The target is a Rap1a immunity protein domain-containing protein from an unclassified Marinobacterium.

Target sequence: MRFTTSLRSILPILATLSIFVTPSASAEKTNYTFISGQEVFDALSQESWIVQGYLLGVTDALKHNEDPTLCFEIPLQPDADRVMQSAFLDYWASEEIPNSGVEAITTMMLSKFPCTSKVENN

Starting minibinder sequence: QRVYDGDLDELMRELRAAYERNADRFFRPPPNLPLYKAFYALGYELASDGRDEDALKDVVRILIQLIEQ

Folding the sequences together gives this model.
């Protein structure tokens, strides 16, 4: 005698829930660091292609942030990664580099690629 | 099984250690496209103002695995 009880109702629970935001403390995670500004500089000066990827990821996220103080233009050209890499190295060549790589990239983008027209804070 | 179930602070320390151990690989051609895309994702999550901590953990776990290959 064989029983064949098969339970076919194991469904993956797709919990794409709308994020309801009640605690403001969950927004405090914006400042994790990975590598320092000096380490970004050193890696880019040695043509690290994966740190070029990191640079692009940071700048894309900053552009998508809805922060009016982050007004800069990413170069609209195929070699934008090399253009931003060169700008980063040039900007920090004789400056004290922030300890955060994200901050070093942000500061450089705002200085070397400023918006041609400001976005109003309203 | 949860090999990378440490908190985010622990995961970031492990990522940093893996990065330092493997620094020589980051300059070798040809580009490793999965590793490049994982570093892009890391930069994106670290700089995002709407960052999901679980998403950052997932990116860091993948990146550690790719670095250690």
């Amino acid at each position: 005698m064989r029983f064949t009880t098969s339970l076919r109702s194991i469904l993956p629970i797709l919990a794409t829930l709308s994020i309801f935001v009640t605690p403001s403390a969950s927004a405090e995670k914006t400042n994790y660091t990975f590598i320092s500004g000096q380490e970004v500089f050193d890696a880019l000066s040695q043509e690290s292609w994966i740190v070029q990827g990191y640079l692009l990821g940071v700048t894309d996220a900053l552009k998508h942030n809805e922060d009016p103080t982050l007004c800069f233009e990413i170069p609209l050209q195929p070699d934008a990664d090399r253009v931003m890499q060169s700008a980063f190295l040039d900007y920090w060549a004789s400056e004290e580099i922030p300890n955060s790589g994200v901050e070093a990239i942000t500061t450089m983008m705002l200085s070397k690629f400023p918006c041609t027209s400001k976005v109003e804070n309203n | 099984q949860r090999v990378y179930d440490g908190d985010l602070d622990e995961l970031m320390r492990e990522l940093r250690a893996a990065y330092e151990r493997n620094a020589d690989r980051f300059f070798r051609p040809p580009p490793n496209l999965p590793l490049y895309k994982a570093f892009y994702a890391l930069g994106y999550e670290l700089a995002s103002d709407g960052r999901d901590e679980d998403a950052l953990k997932d990116v860091v776990r993948i990146l550690i695995q790719l670095i250690e290959q």

All structures and binding outcomes described here are computed predictions, not measurements.

The Y36F/F39M/R51Q variant is predicted to bind better than the starting design and becomes the running best. Binder Phe36 adds target Gln52 to its contacts with Trp49 and Gly53, while the flexible Met39 reaches target Tyr54 as well as Phe34 and Ile50. Binder Gln51 gives up target Lys29 and hydrogen-bonds to Thr30 and the Tyr32 backbone. Any of the three could contribute, and all carry forward.

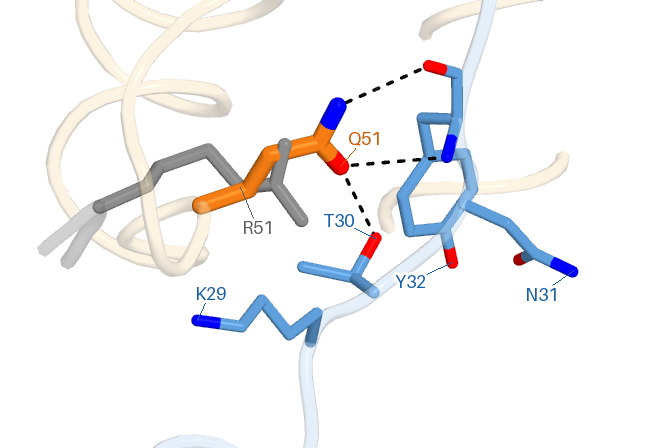
R51Q, with the old side chain gray, the new one orange, and target Lys29, Thr30, Asn31 and Tyr32 blue. The close-ups each come from a single predicted structure, whose polar contacts are dashed; the discussion ignores those that don't recur across predictions.

If L15I/N32E/L42M is introduced, the predicted result is impaired binding. Binder Ile15 and Met42 both still meet target Phe34, but position 42 loses target Tyr54, and binder Glu32 leaves target Trp49. Reduced packing against these aromatic rings may explain the decline.

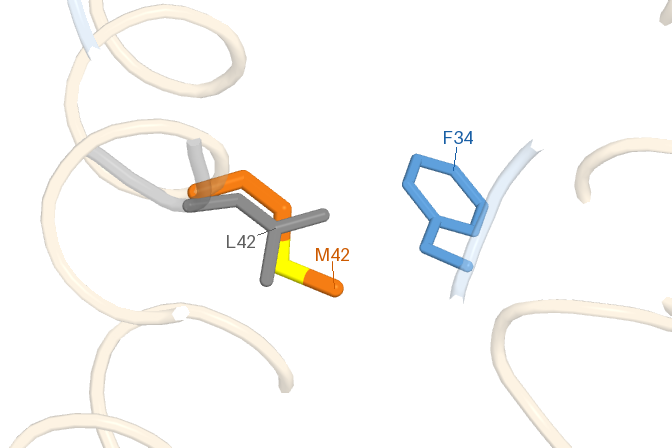
L42M beside target Phe34, with the old binder overlaid on the new pose.

Should the binder carry E53D/R61N, its affinity is expected to fall sharply. Binder Glu53 only grazes target Tyr32 and Arg61 has no stable partner, so their contacts do not explain so large a loss. Neither replacement engages the target, yet the binder shifts, and its Met12 and Gln51 lose target Tyr32.

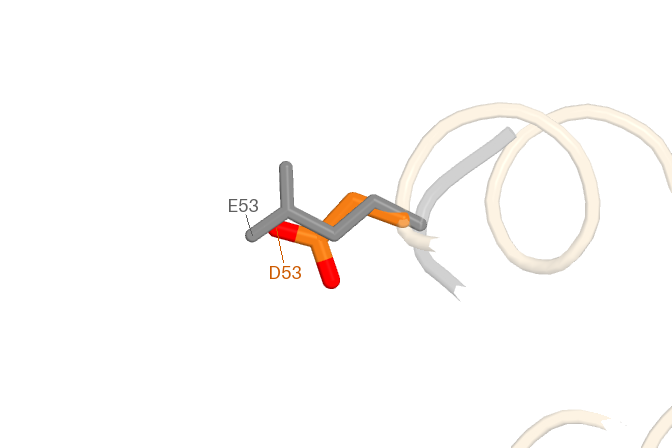
E53D, with the old binder overlaid on the new pose and no target residue near enough to draw.

What Y40F/A47I does to modelled binding is weaken it greatly. Without its hydroxyl, binder residue 40 cannot hydrogen-bond to target Asp60, and in a shifted pose the ring lies by target Phe34 and Ile50. Binder Ile47 leaves target Val58, Leu62 and Val102 for Tyr32, perhaps because the space that holds alanine is too tight for a branched side chain.

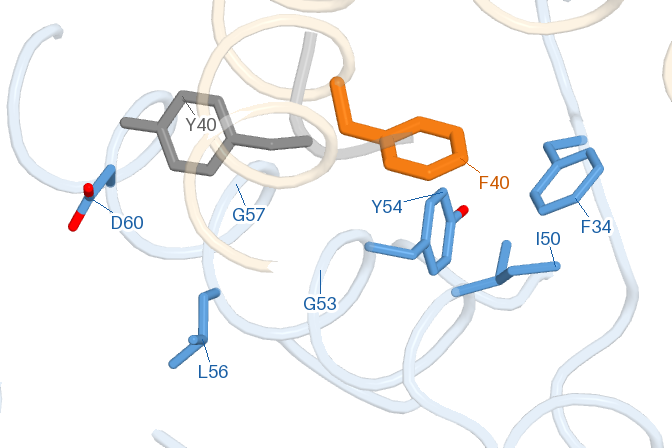
Y40F among target Phe34, Ile50, Tyr54, Leu56 and Asp60.

After L8P/D9A/D49P, the binder is predicted to hold the target more loosely than the running best does. Binder Pro8 still touches target Tyr32, but proline may strain the first helix, and Ala9 cannot make aspartate's hydrogen bond to that tyrosine. In a binder loop, Pro49 settles against target Asn65, which Asp49 only brushes.

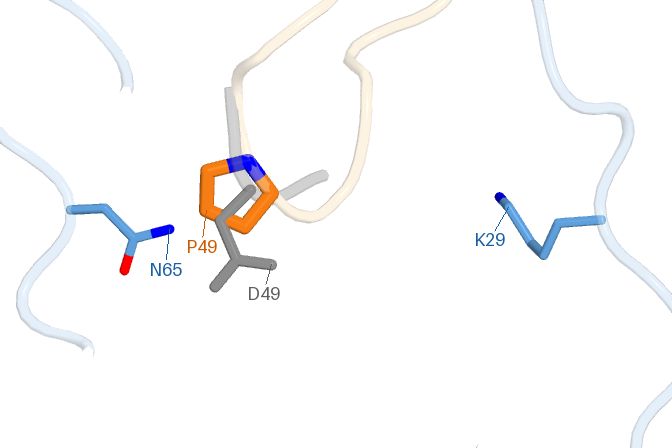
D49P near target Lys29 and Asn65.

The F36D/Q51R variant is expected to bind much less strongly. Binder Asp36 keeps target Trp49 but loses Gln52 and Gly53, placing a charge where a nonpolar ring covered the target helix. The restored binder Arg51 lacks glutamine's hydrogen bonds to target Thr30 and Tyr32. Either loss could matter.

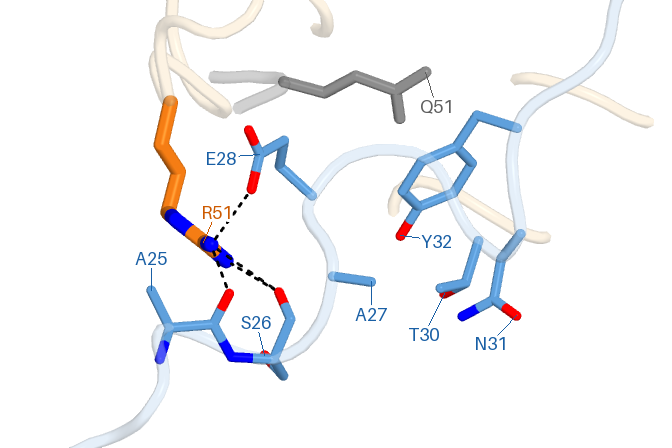
Q51R beside target Glu28, Thr30, Asn31 and Tyr32.

Against the target, F27H/M39H performs far worse in prediction than the running best. Binder His27 only skims target Gln46, His39 loses the cluster of target Phe34, Ile50 and Tyr54, and the pose changes. A polar imidazole probably suits that hydrophobic cluster poorly.

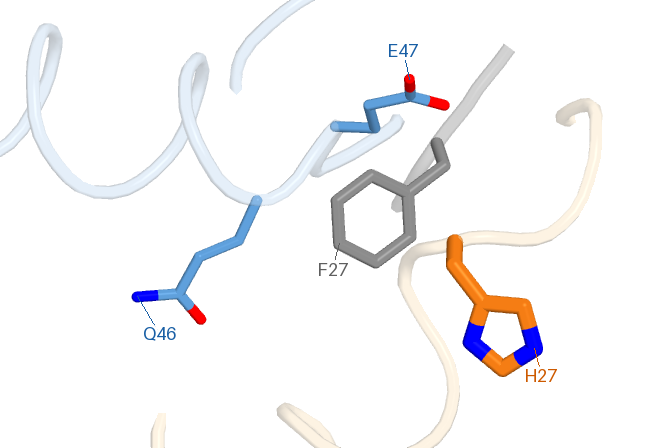
F27H near target Gln46 and Glu47, with the old binder overlaid on the new pose.

With F26M/F27Y, the computed verdict is weaker binding. Binder Phe26 rests on target Ile50 and hydrogen-bonds through its backbone to Trp49, whereas Met26 has only a backbone bond to target Ser48. Binder Tyr27 adds target Ala43 and Ser48, so broader contact at one position does not guarantee a better design.

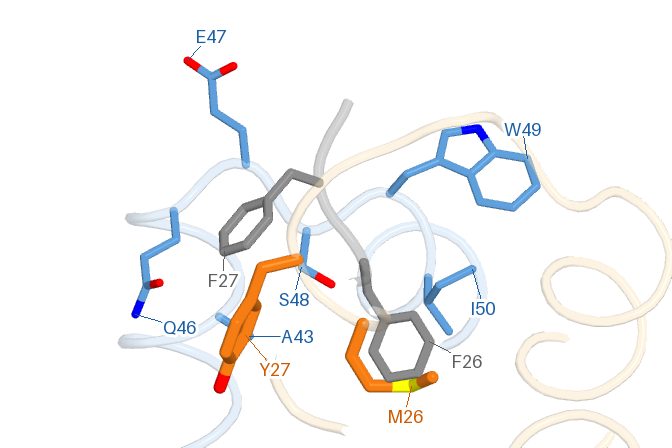
F26M/F27Y with target Ala43, Gln46, Ser48, Trp49 and Ile50.

Should the binder carry L8Y/Y40L/L46K, its predicted affinity drops steeply. The binder moves, its Tyr8 loses target Tyr32, and its Leu40 retains only target Gly57, with no bond to Asp60. Binder Lys46 brings a charge where leucine lay against target Tyr32 and Tyr54, plausibly another cost.

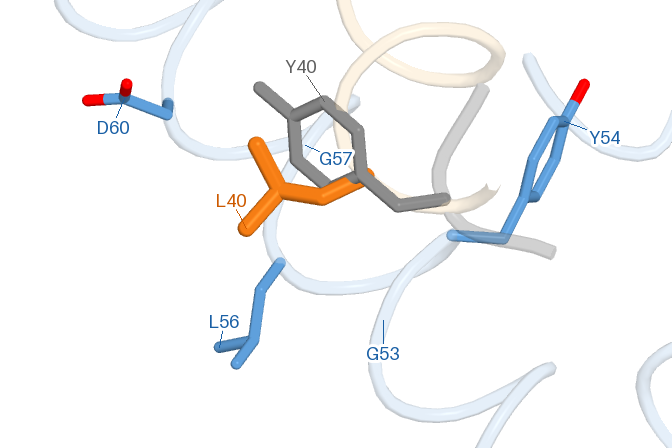
Y40L with target Gly53, Tyr54, Leu56, Gly57 and Asp60.

The modelled effect of F26T/Q51K is to weaken binding. Binder Thr26 keeps target Ile50, although its backbone bonds to target Ser48 instead of Trp49. Binder Lys51 finds no lasting partner, suggesting that an amide, which both donates and accepts hydrogen bonds, better suits the target loop around Tyr32.

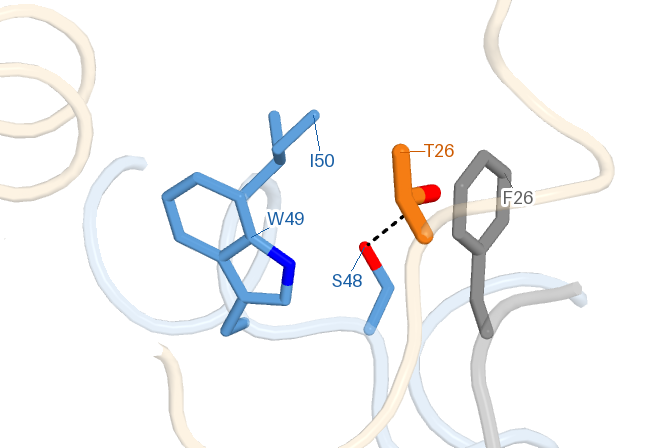
F26T beside target Ser48, Trp49 and Ile50.

After F26H/L46M, the computed grip is looser than that of the running best. Binder His26 retains target Ile50 but loses the backbone bonding to Trp49. Binder Met46 meets the same target residues as leucine, Tyr32 and Tyr54. Position 26 therefore looks the likelier cause, though neither substitution is tested alone.

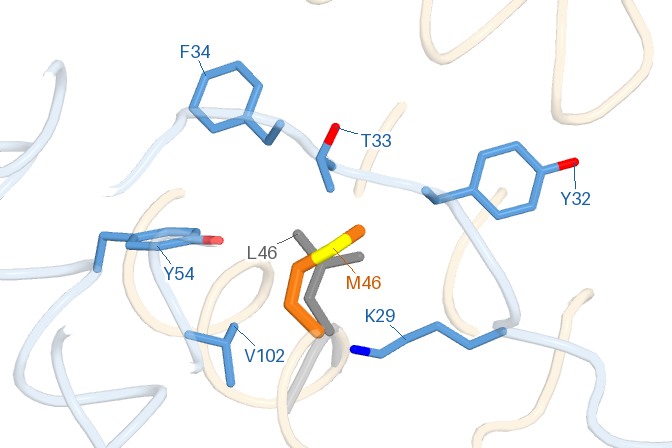
L46M among target Tyr32, Phe34, Tyr54 and Val102.

The L35M/E53L variant is predicted to bind about as strongly as the running best, and is not kept. Binder Met35 holds target Ile50 but loses Trp49, while binder Leu53 gains packing against target Tyr32. These hydrophobic changes may offset each other.

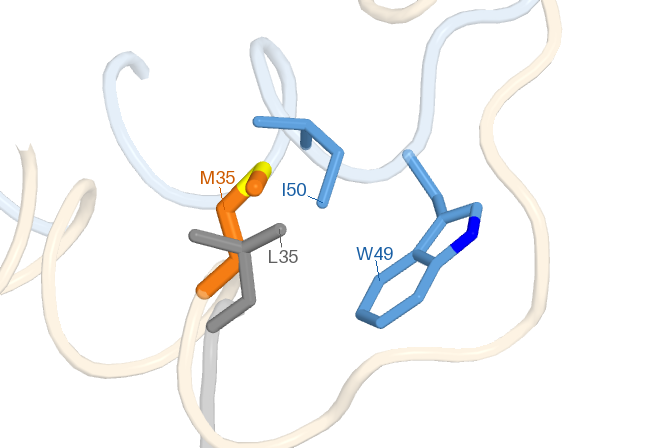
L35M next to target Trp49 and Ile50.

M12Q/L35E/E53G is predicted to perform far worse than the running best. Binder Gln12 trades target Tyr32 for packing and a backbone hydrogen bond at Phe34. Binder Glu35 loses target Trp49 and puts a carboxylate against nonpolar Ile50, while Gly53 may loosen the binder's third helix. Binder Tyr19 also loses target Phe34 and Ile35.

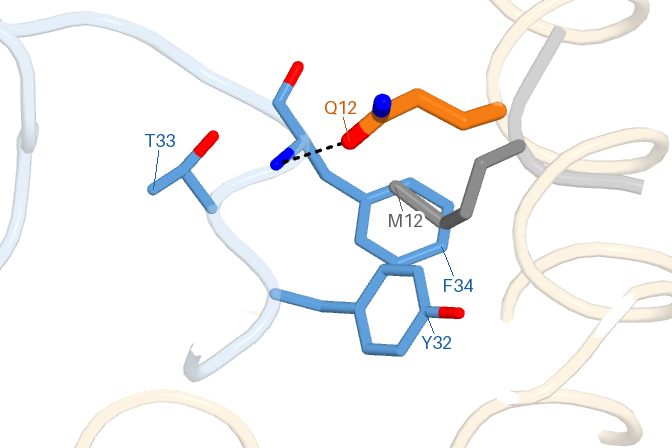
M12Q near target Tyr32, Thr33 and Phe34, with the old binder overlaid on the new pose.

If M39W/Q51K is introduced, binding is expected to suffer. Binder Trp39 keeps methionine's partners and adds target Ile35, but binder Tyr19 loses that same residue, which suggests crowding. Binder Lys51 again lacks glutamine's hydrogen bonds, so the tryptophan cannot be singled out.

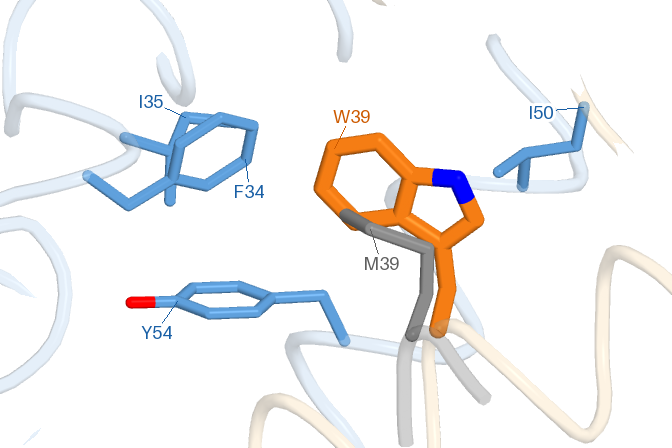
M39W among target Phe34, Ile35, Ile50 and Tyr54.

Should the binder carry N32S/D49W/E53A, its computed affinity falls. The shorter binder Ser32 scarcely reaches target Trp49, and Ala53 loses a faint contact with target Tyr32. Binder Trp49 merely brushes target Asn31, so its large ring apparently offers little in return.

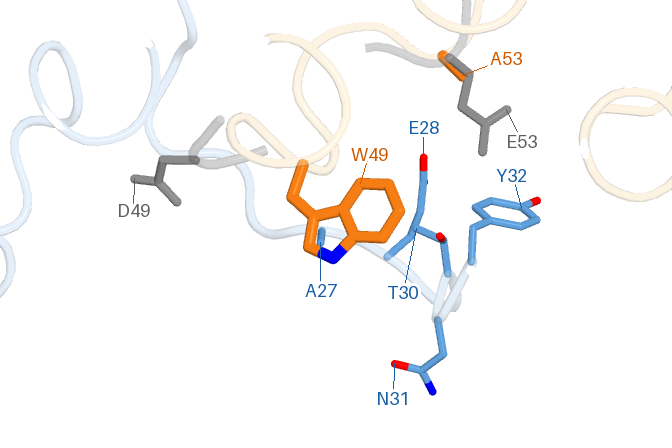
D49W/E53A near target Thr30, Asn31 and Tyr32, with the old binder overlaid on the new pose.

What Y19D/R25K/R28L does to predicted binding is weaken it severely. Binder Asp19 loses tyrosine's packing against target Phe34, Ile35 and Ile50, and the binder repositions. Its residues 25 and 28 give up only marginal contacts with target Trp49, so exchanging the ring for a charge is the likeliest cause.

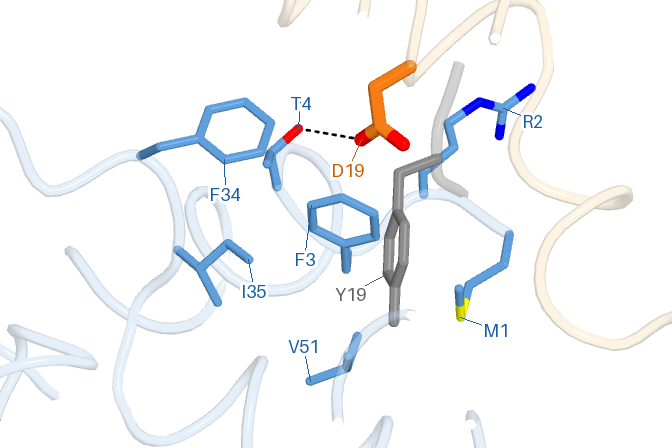
Y19D with target Arg2, Phe34, Ile35 and Val51.

After L8V/Y19S/M39V, the binder is expected to hold on far more loosely than the running best does. The complex cannot be modelled reliably, so the new contacts are unknown. All three substitutions shrink side chains that together covered target Tyr32, Phe34, Ile35, Ile50 and Tyr54, possibly leaving too little hydrophobic surface for docking.

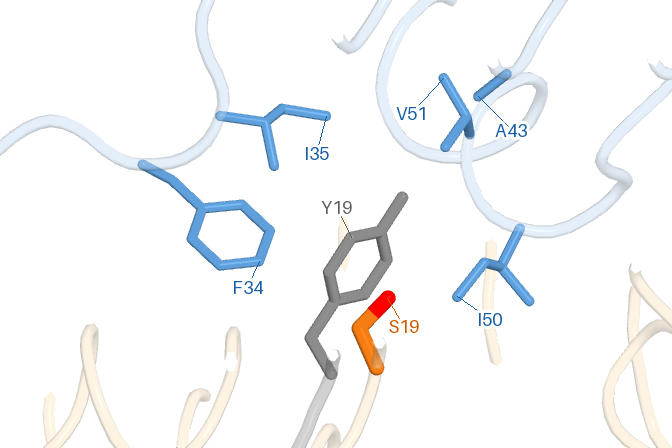
Y19S near target Phe34, Ile35 and Ile50, with the variant overlaid on the earlier design's pose.

The P30E/D49P variant is predicted to bind more strongly and becomes the running best. Binder Pro49 rests against target Asn65, which aspartate hardly reached, and Glu30 gains a light touch on target Trp49. Binder Tyr19 gains a hydrogen bond to target Glu39, and binder Glu20 no longer sits near that like charge. Proline may steady the loop, but D49P also occurs in the weaker L8P/D9A/D49P variant, and its own contribution is unresolved.

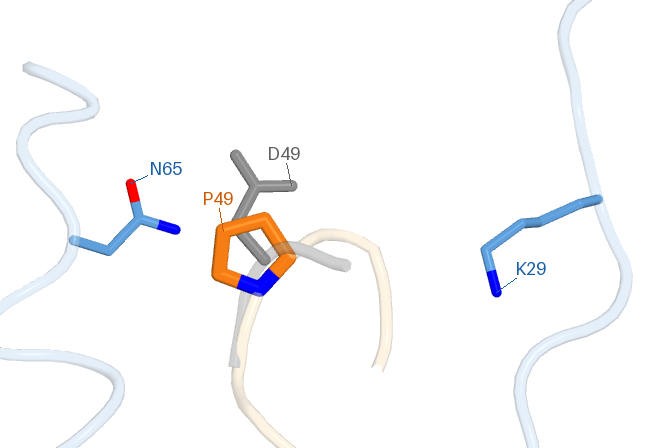
D49P beside target Lys29 and Asn65.

The best design overall carries P30E/Y36F/F39M/D49P/R51Q. It is predicted to bind far better than the start, with a confidently modelled interface.

Final sequence: QRVYDGDLDELMRELRAAYERNADRFFRPEPNLPLFKAMYALGYELASPGQDEDALKDVVRILIQLIEQ

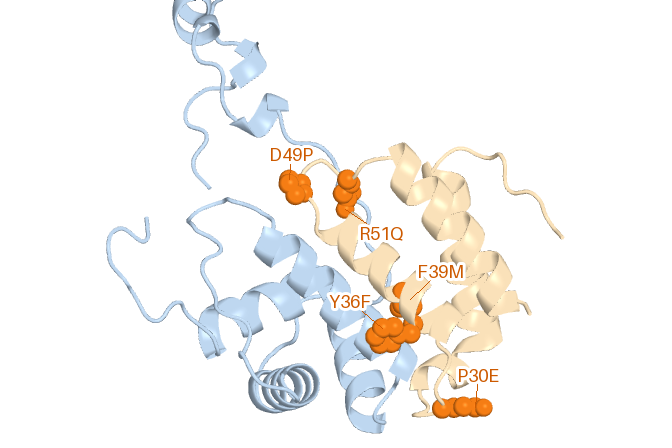
The final complex, with the target pale blue, the binder pale orange and side chains that differ from the start as orange spheres.

Although every variant combines substitutions, the predictions taken together favor a binder that covers the target's Phe34, Ile35, Ile50 and Tyr54 with sizeable aromatic or nonpolar side chains: tyrosine at binder position 19, phenylalanine at 26, methionine at 39 and leucine at 35, 42 and 46. Along the target helix, they favor binder Phe36 against target Trp49 and Gly53, binder Tyr40 with its hydroxyl on target Asp60, and a small binder Ala47 by target Val58 and Leu62. Binder Tyr44, which bonds to target His64, and Arg16, which pairs with target Glu39, are retained but untested.

Around target Tyr32, the favored binder keeps Leu8, Asp9 and Met12 and offers a neutral amide at 51, with a loop proline at 49 against target Asn65. The predictions disfavor variants that put charges at binder positions 19, 35, 36 or 46, histidine or valine at 39, or lysine or arginine at 51, as well as those that remove the hydroxyl at 40.